The target was VapC45 PIN like domain-containing protein, from Hyphomicrobiales.

Target sequence: MKIAFDENVPIAMVKVFQTFANERQLKRKIGAFEITSAMQYTPKPGDDDYVKKNDVPWIKRFAAAGGRVIISGDAEMRYVPHERLALIQAGMLVFFFDGKWSQWDFFRKCSLLIHHWPGIANRIKRGKAPAFWHVPLSWHEKAKLRKVSTDDPKKLKLERKAKSQHPARSSSLATKKGEPTAAREPTFFDLIAAPAKKR

Starting nanobody, numbered sequentially along the chain: EVQLVESGGGVVQPGGSLRLSCVASRIDISRYSMAWYRQTPGNQRDWLATISKRGGANYADSVKGRFTVSRDNAKNTVYLQMNSLRPEDTALYYCRDDYFDYWGQGTLVTVSS

Here is the predicted structure of the unmutated complex.
């Protein structure tokens, strides 16, 4: 399984986690992983697919190389429409850290990622793609990965505005949590109790 | 060799303002988060602010509302606007690249009462 760390994860963590993930006892428990950096797939000026300040080309190159998993220190990537769509179309499984990640030193970043590594590995092994997961910035035993929406953040923002006008409605919607609907109705809005704009 | 060079430090009165600059060379900062730290003698460097490659900013509670981080990618430069300065803001201020862990030499800010 090929995993890329984006440019918001310190480059030194690629080497550290390659060694960590390839430790023989860990490989038996949670599987073998190849860890690489987004820089290895990033076009340079002059390449046919070079686009300044754009993550789409490296995502496409990574996917073409059999890459399936991204660990990102850039939670804002899912708010950029062309980058979000590229992740979805490439069938990526993405684990995001929030903005406070960027304020931490190397050791704190490493310790958090090590702490959540079993949960991440489980989602890689058993999870569906495409999917976005939020890695909580916590070492608490009960802090778990949370699946987040892959849909347009503009829709999510509008639904949050509607929810804040009627807070009692959001609590009543929680009673339907976890029940699958019939085929073709599932919406990524289920996390926020909003119907899908299907088709 | 990558270099980060801070400037704009100096002596100011309490309540005053300064604008720090960090000019990068041999690295294109437009791809990376950049951060400001400060250090007093005998202490670890304290994180102050980070600006993402997309311009989103996060601040330490001690400076939120007084300090503003910004970037000018065309000049390969990051700024720290410091307002309402206090004597406890006296420190050596550093710019940092998060991806490669490069640090500048620092610029001294003294807030004299």
């Amino acid at each position: 399984m090929k995993i890329a760390f984006d440019e918001n994860v310190p480059i030194a963590m690629v080497k550290v986690f390659q060694t960590f993930a390839n430790e023989r006892q860990l490989k038996r428990k949670i599987g073998a992983f190849e860890i690489t950096s987004a820089m290895q797939y990033t076009p340079k000026p002059g390449d046919d697919d070079y686009v300044k300040k754009n993550d789409v080309p490296w995502i496409k190159r990574f996917a073409a190389a059999g890459g399936r998993v991204i660990i990102s220190g850039d939670a804002e990537m899912r708010y950029v429409p062309h980058e979000r769509l590229a992740l979805i179309q490439a069938g990526m499984l993405v684990f995001f850290f929030d903005g406070k990640w960027s304020q931490w030193d190397f050791f704190r970043k490493c310790s958090l990622l090590i702490h959540h590594w079993p949960g991440i590995a489980n989602r890689i092994k058993r999870g569906k793609a495409p999917a976005f997961w939020h890695v909580p910035l916590s070492w608490h035993e009960k802090a778990k990965l949370r699946k987040v929406s892959t849909d347009d953040p503009k829709k999510l923002k509008l639904e949050r505005k509607a929810k804040s006008q009627h807070p009692a409605r959001s609590s009543s919607l929680a009673t339907k949590k976890g029940e699958p609907t019939a085929a073709r109705e599932p919406t990524f809005f289920d996390l926020i109790a909003a119907p899908a704009k299907k088709r | 060799e990558v270099q980060l060079v801070e400037s704009g430090g100096g002596v100011v009165q309490p309540g005053g303002s300064l604008r720090l600059s960090c000019v990068a060379s041999r690295i294109d900062i437009s791809r990376y988060s950049m951060a400001w730290y400060r250090q007093t003698p005998g202490n670890q460097r304290d994180w102050l602010a980070t600006i993402s490659k997309r311009g989103g900013a996060n601040y330490a509670d001690s400076v939120k509302g007084r300090f503003t981080v910004s970037r000018d990618n065309a000049k390969n430069t990051v700024y720290l606007q410091m307002n309402s300065l206090r004597p406890e803001d006296t420190a050596l201020y550093y710019c940092r690249d998060d991806y490669f862990d490069y640090w500048g030499q620092g610029t001294l800010v003294t807030v004299s009462s």

All structures and outcomes described here were computed, and none rests on a binding measurement.

The first mutant changed the binder's arginine 54 to tyrosine and asparagine 58 to isoleucine, and it was expected to hurt binding. In the starting design, which served as the template, Arg54 of CDR2 formed salt bridges with the target's Asp55, Asp74 and Glu83 and lay against its Glu76 and Val80. Asn58 only grazed the target's Gly99 and Ser102. The mutant could not be placed reliably on the target. Removing a positive charge from an acidic patch was the likelier cause, although the paired swaps left this unsettled.

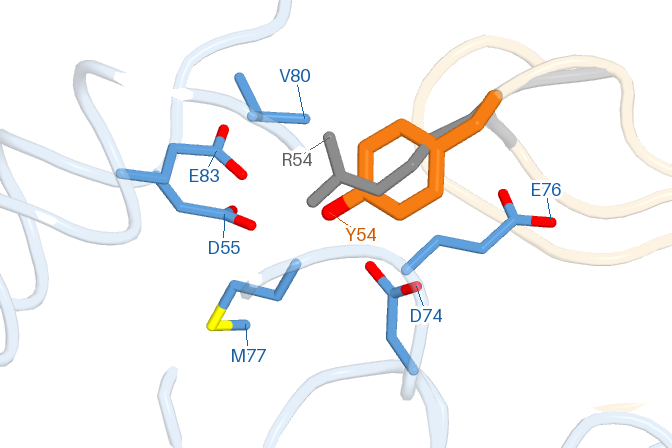
Arginine 54 to tyrosine, overlaid on the template's pose near target Asp55, Asp74 and Glu83, with the old side chain gray, the new one orange and target residues blue. In every panel, a dashed line is a polar contact in that particular model; some don't hold up in repeat predictions, and the text doesn't count them.

Changing tyrosine 32 to glutamate together with asparagine 58 to tyrosine was also expected to hurt. The binder's Tyr32, in CDR1, had rested against the target's Glu7, and the mutant had no dependable pose. A glutamate there might have been repelled by Glu7, but the larger side chain at position 58 could also have contributed.

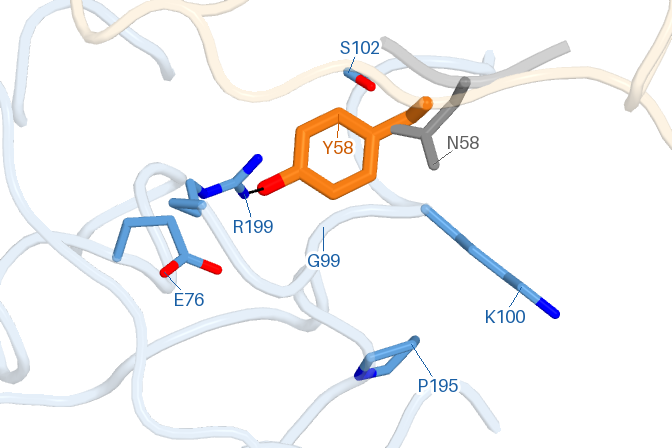
Asparagine 58 to tyrosine, with target Glu76, Gly99, Lys100 and Ser102.

The swap of tyrosine 99 to isoleucine was expected to hurt greatly. This CDR3 tyrosine lay across the target's Glu7, Val9, Pro10, Ile11 and Met39, and its backbone was hydrogen-bonded to that of Ile11. With isoleucine, no convincing complex emerged. A short, branched side chain probably could not cover the surface that the flat ring had covered.

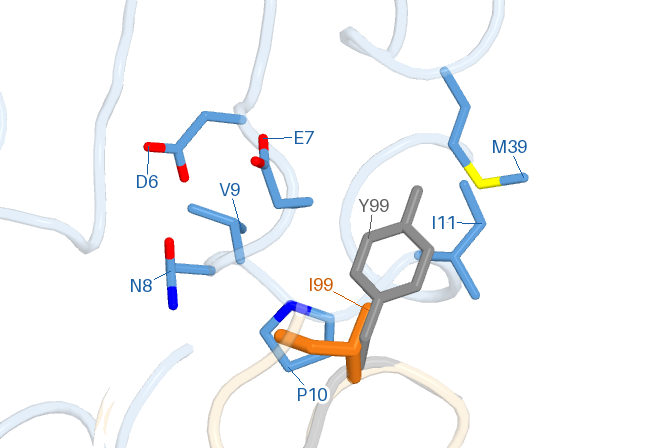
Tyrosine 99 to isoleucine, overlaid on the template's pose beside target Glu7, Val9, Pro10, Ile11 and Met39.

The swap of arginine 31 to tyrosine, in CDR1, was expected to help. The arginine had formed a salt bridge with the target's Glu7 and touched its Thr42. Tyrosine gave up the bridge, kept the Thr42 contact and added one with the target's Met39. Meanwhile the binder's Lys53 settled against Glu7, and its Arg96 came near the similarly charged Lys109 of the target. The extra nonpolar contact, perhaps aided by Lys53, seemed to outweigh these electrostatic costs. This mutant became the template.

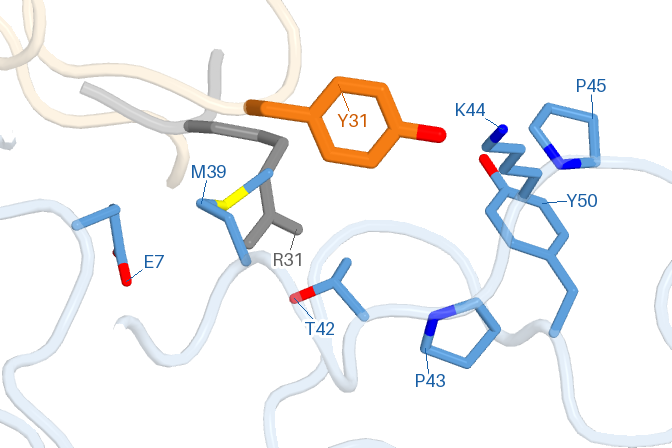
Arginine 31 to tyrosine, with target Glu7, Met39, Thr42 and Pro43.

Changing glycine 56 to serine, in CDR2, was expected to make little difference. Glycine had no lasting contact with the target, whereas serine formed a hydrogen bond to the target's Glu76. The binder's Arg96 also no longer sat close to the target's Lys109. Both changes looked favorable, but a new hydrogen bond often does little more than replace one made to water. The template kept its glycine.

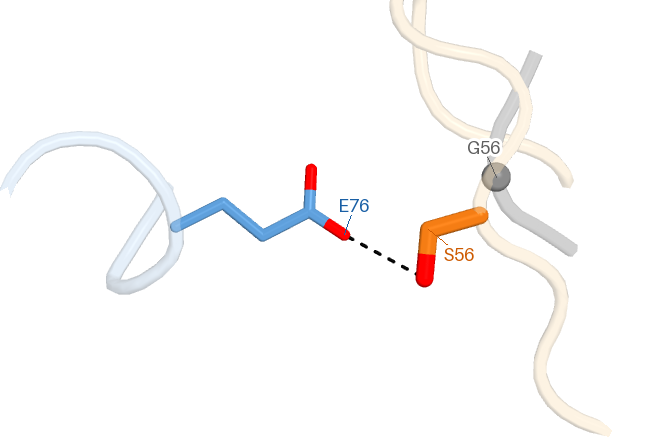
Glycine 56 to serine, with target Glu76.

A mutant combining tyrosine 99 to isoleucine with phenylalanine 100 to leucine was expected to hurt severely. In the current template, the binder's Tyr99 contacted the target's Glu7, Ile11 and Met39, retained its backbone bond and also hydrogen-bonded to the target's Ser37. The neighboring Phe100 leaned on Ile11. With both rings gone, the pose was uncertain. Since isoleucine 99 had been very damaging alone, the result revealed little about leucine 100.

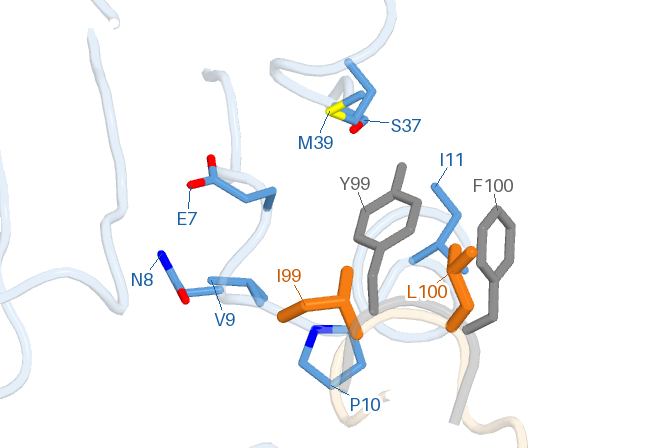
Tyrosine 99 to isoleucine and phenylalanine 100 to leucine, overlaid on the template's pose near target Ile11, Ser37 and Met39.

Swapping aspartate 101 to methionine, in CDR3, was expected to help. The aspartate had merely brushed the target's Phe106, while methionine nestled against the target's Pro10, Asp105 and Phe106. A long, flexible, nonpolar side chain plausibly suited the proline and phenylalanine rings better, and it removed a negative charge from the vicinity of Asp105. Met101 joined Tyr31 in the template.

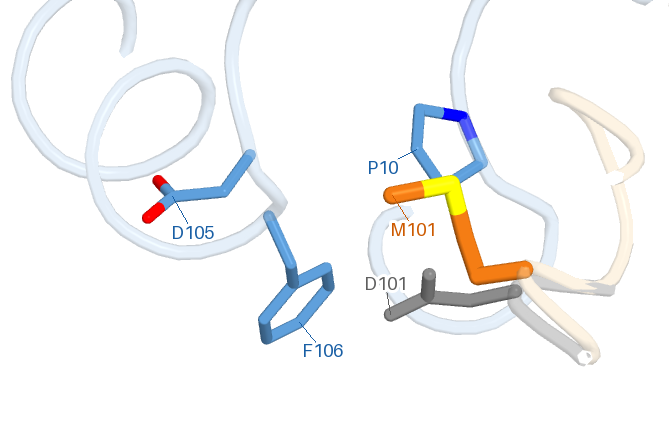
Aspartate 101 to methionine, with target Pro10, Asp105 and Phe106.

Tyrosine 99 to tryptophan was expected to hurt a great deal. The tyrosine's contacts with the target's Glu7, Ile11, Ser37 and Met39 gave way to a model with no trustworthy placement. Aromatic character alone was therefore insufficient. Tryptophan is wider and lacks the hydroxyl at the tip, so it may have fitted poorly or missed Ser37.

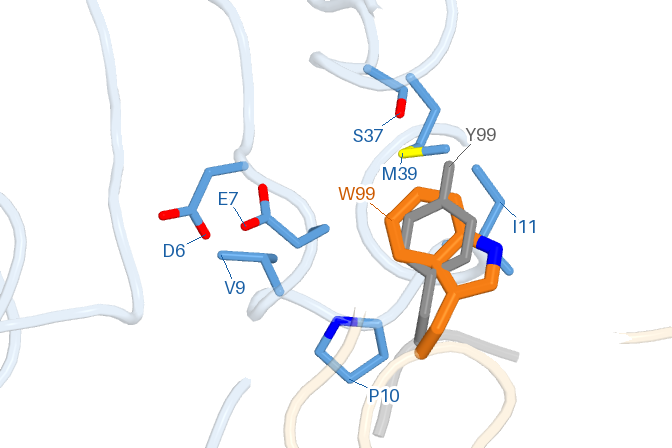
Tyrosine 99 to tryptophan, with target Glu7, Ile11, Ser37 and Met39.

The swap of aspartate 98 to leucine was expected to be roughly neutral. This CDR3 aspartate had formed a salt bridge with the target's Lys109 in the starting design, but by now it only skimmed the target's Glu7, Pro10 and Ser102. Leucine made firmer contact with Ser102, and the binder's Arg96 was no longer near Lys109, but the binder's Met101 lost touch with the target's Phe106. Gains and losses may have cancelled, and the swap was not kept.

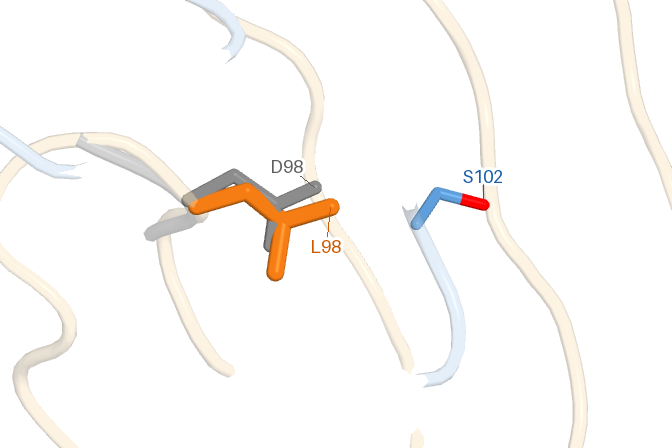
Aspartate 98 to leucine, with target Ser102.

For tyrosine 32 to phenylalanine, binding was expected to stay about the same. Both side chains lay against the target's Glu7 and Met39, which suggested that the ring supplied the contact and the hydroxyl added little. Tyr32 remained in the template.

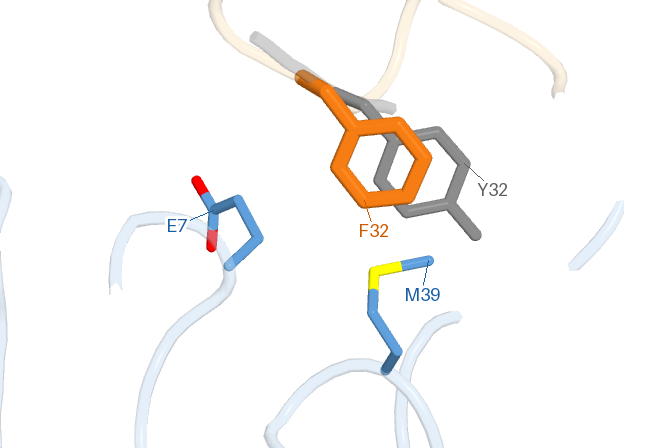
Tyrosine 32 to phenylalanine, with target Glu7 and Met39.

Arginine 54 to tyrosine, this time alone, was expected to hurt. In the template, the arginine formed salt bridges with the target's Asp55, Asp74, Glu76 and Glu83 and touched its Val80. Tyrosine managed hydrogen bonds to Asp55 and Glu83, but the binder shifted on the target. A neutral hydroxyl appeared to be a poor substitute for a positive charge among these carboxylates.

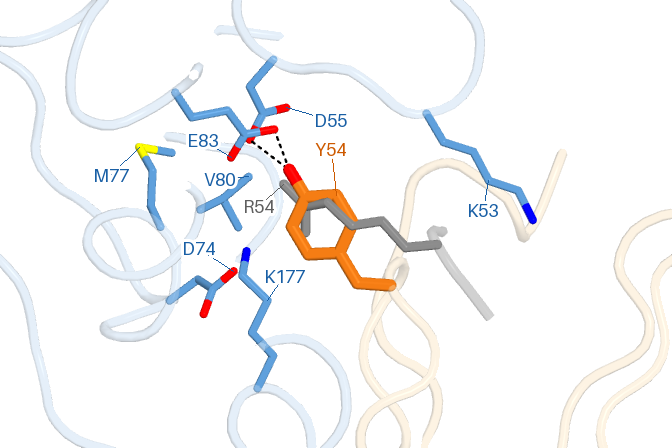
Arginine 54 to tyrosine, with target Asp55, Asp74, Val80 and Glu83.

Pairing tyrosine 99 to leucine with phenylalanine 100 to tyrosine was expected to hurt greatly. The original residues had both met the target's Ile11, and the mutant yielded no reliable pose. A tyrosine one position along evidently did not make up for the one removed. The earlier mutants pointed to position 99 as the cause, though neither swap was tested separately.

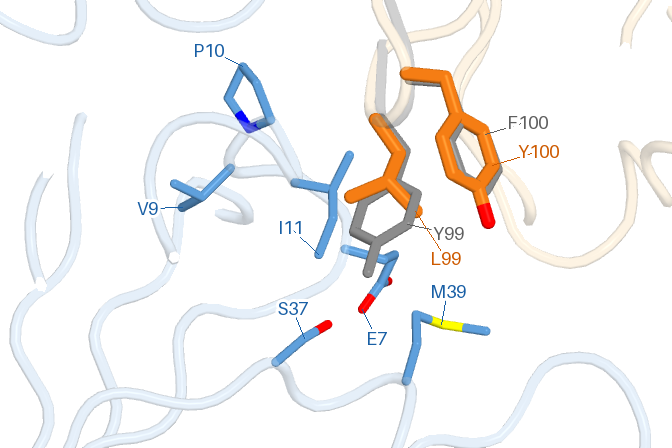
Tyrosine 99 to leucine and phenylalanine 100 to tyrosine, overlaid on the template's pose near target Ile11, Ser37 and Met39.

The swap of arginine 54 to asparagine was expected to hurt badly. In place of the arginine's salt bridges, asparagine made no persistent contact with the target, and the binder adopted another pose. Tyrosine had lacked the charge but still reached the acidic patch, whereas asparagine is both neutral and short. The comparison suggested that charge and length each mattered.

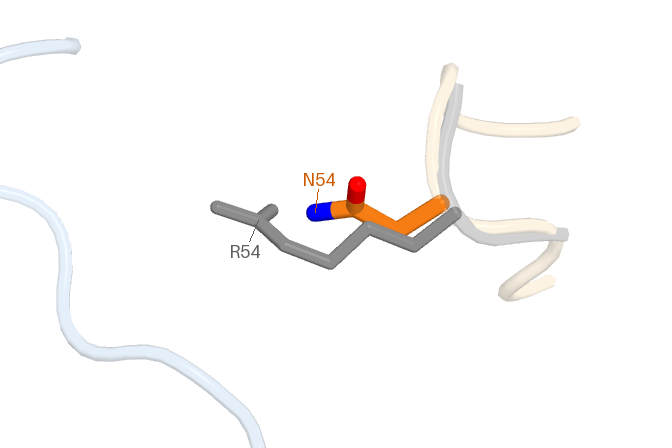
Arginine 54 to asparagine, with the old binder overlaid on the new pose and no target residue near enough to draw.

Changing tyrosine 99 to valine was expected to hurt heavily, and the complex could not be modelled with confidence. Valine is smaller still than isoleucine, so it presumably could neither span the target's Glu7, Ile11 and Met39 nor offer a hydrogen bond to its Ser37.

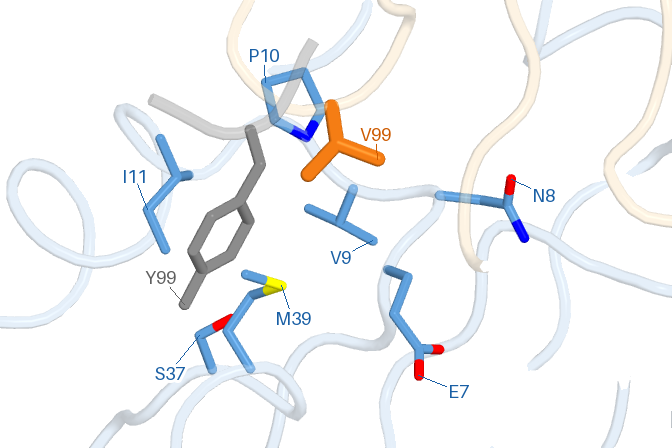
Tyrosine 99 to valine, with target Glu7, Ile11, Ser37 and Met39.

Tyrosine 99 to methionine was likewise expected to hurt greatly, again leaving the pose unresolved. Methionine offered length and flexibility but no ring or hydroxyl. Every residue tried here could in principle have made the backbone bond to the target's Ile11, so the tyrosine side chain was probably needed to hold the loop in position.

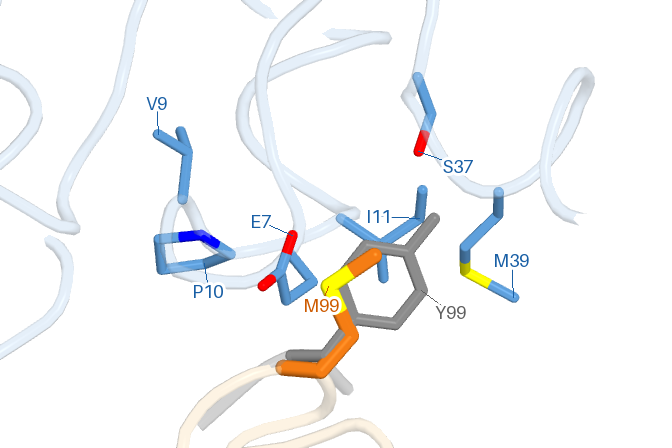
Tyrosine 99 to methionine, with target Glu7, Ile11, Ser37 and Met39.

The combination of serine 33 to tyrosine and aspartate 98 to tyrosine was expected to help. In CDR1, Ser33 had hydrogen-bonded to the target's Asn8. Tyr33 instead lay against Asn8 and reached the target's Asp74, which it both touched and hydrogen-bonded. Tyr98 rested on the target's Ser102, where the aspartate had made only glancing contact. As with leucine 98, the binder's Arg96 was no longer close to the target's Lys109, and its Met101 lost the contact with Phe106. That resemblance to a neutral mutant hinted that Tyr33 supplied the gain, but neither swap was isolated. Both were kept.

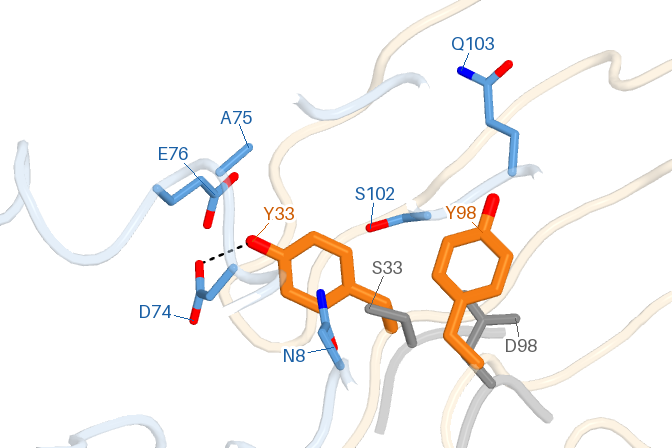
Serine 33 to tyrosine and aspartate 98 to tyrosine, with target Asn8, Asp74 and Ser102.

This mutant, carrying Tyr31, Tyr33, Tyr98 and Met101, was the best overall. Its interface was modelled with confidence, and it was predicted to bind far better than the starting design.

Final sequence: EVQLVESGGGVVQPGGSLRLSCVASRIDISYYYMAWYRQTPGNQRDWLATISKRGGANYADSVKGRFTVSRDNAKNTVYLQMNSLRPEDTALYYCRDYYFMYWGQGTLVTVSS

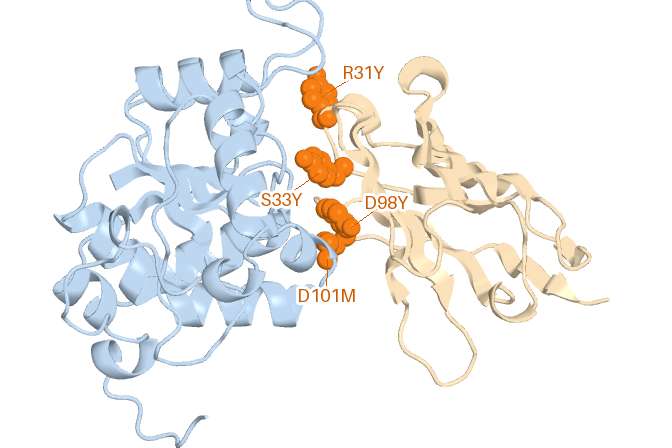
The final complex, with the target pale blue, the binder pale orange and the side chains that differ from the start as orange spheres.

The predictions favored a binder anchored at two places. One was Tyr99, with its ring against the target's Glu7, Ile11 and Met39, a hydrogen bond to Ser37 and its backbone paired with Ile11. The other was Arg54, a long, positive side chain among the target's Asp55, Asp74, Glu76 and Glu83. The binder's Lys53 added salt bridges to the target's Glu7 and Asp55, while its framework residues Tyr37 and Trp47 met the target's Gln103.

Around these anchors, the predictions favored larger, uncharged side chains: tyrosine at binder position 31 against the target's Met39 and Thr42, either tyrosine or phenylalanine at 32, and methionine at 101 beside the target's Pro10 and Asp105. Tyrosines at 33 and 98 were favored as a pair, covering the target's Asn8, Asp74 and Ser102. An added hydrogen bond from position 56 brought no clear predicted benefit. The changes to avoid were an aliphatic or bulkier residue at 99, a neutral residue at 54 and, less certainly, an acidic residue at 32 next to the target's Glu7.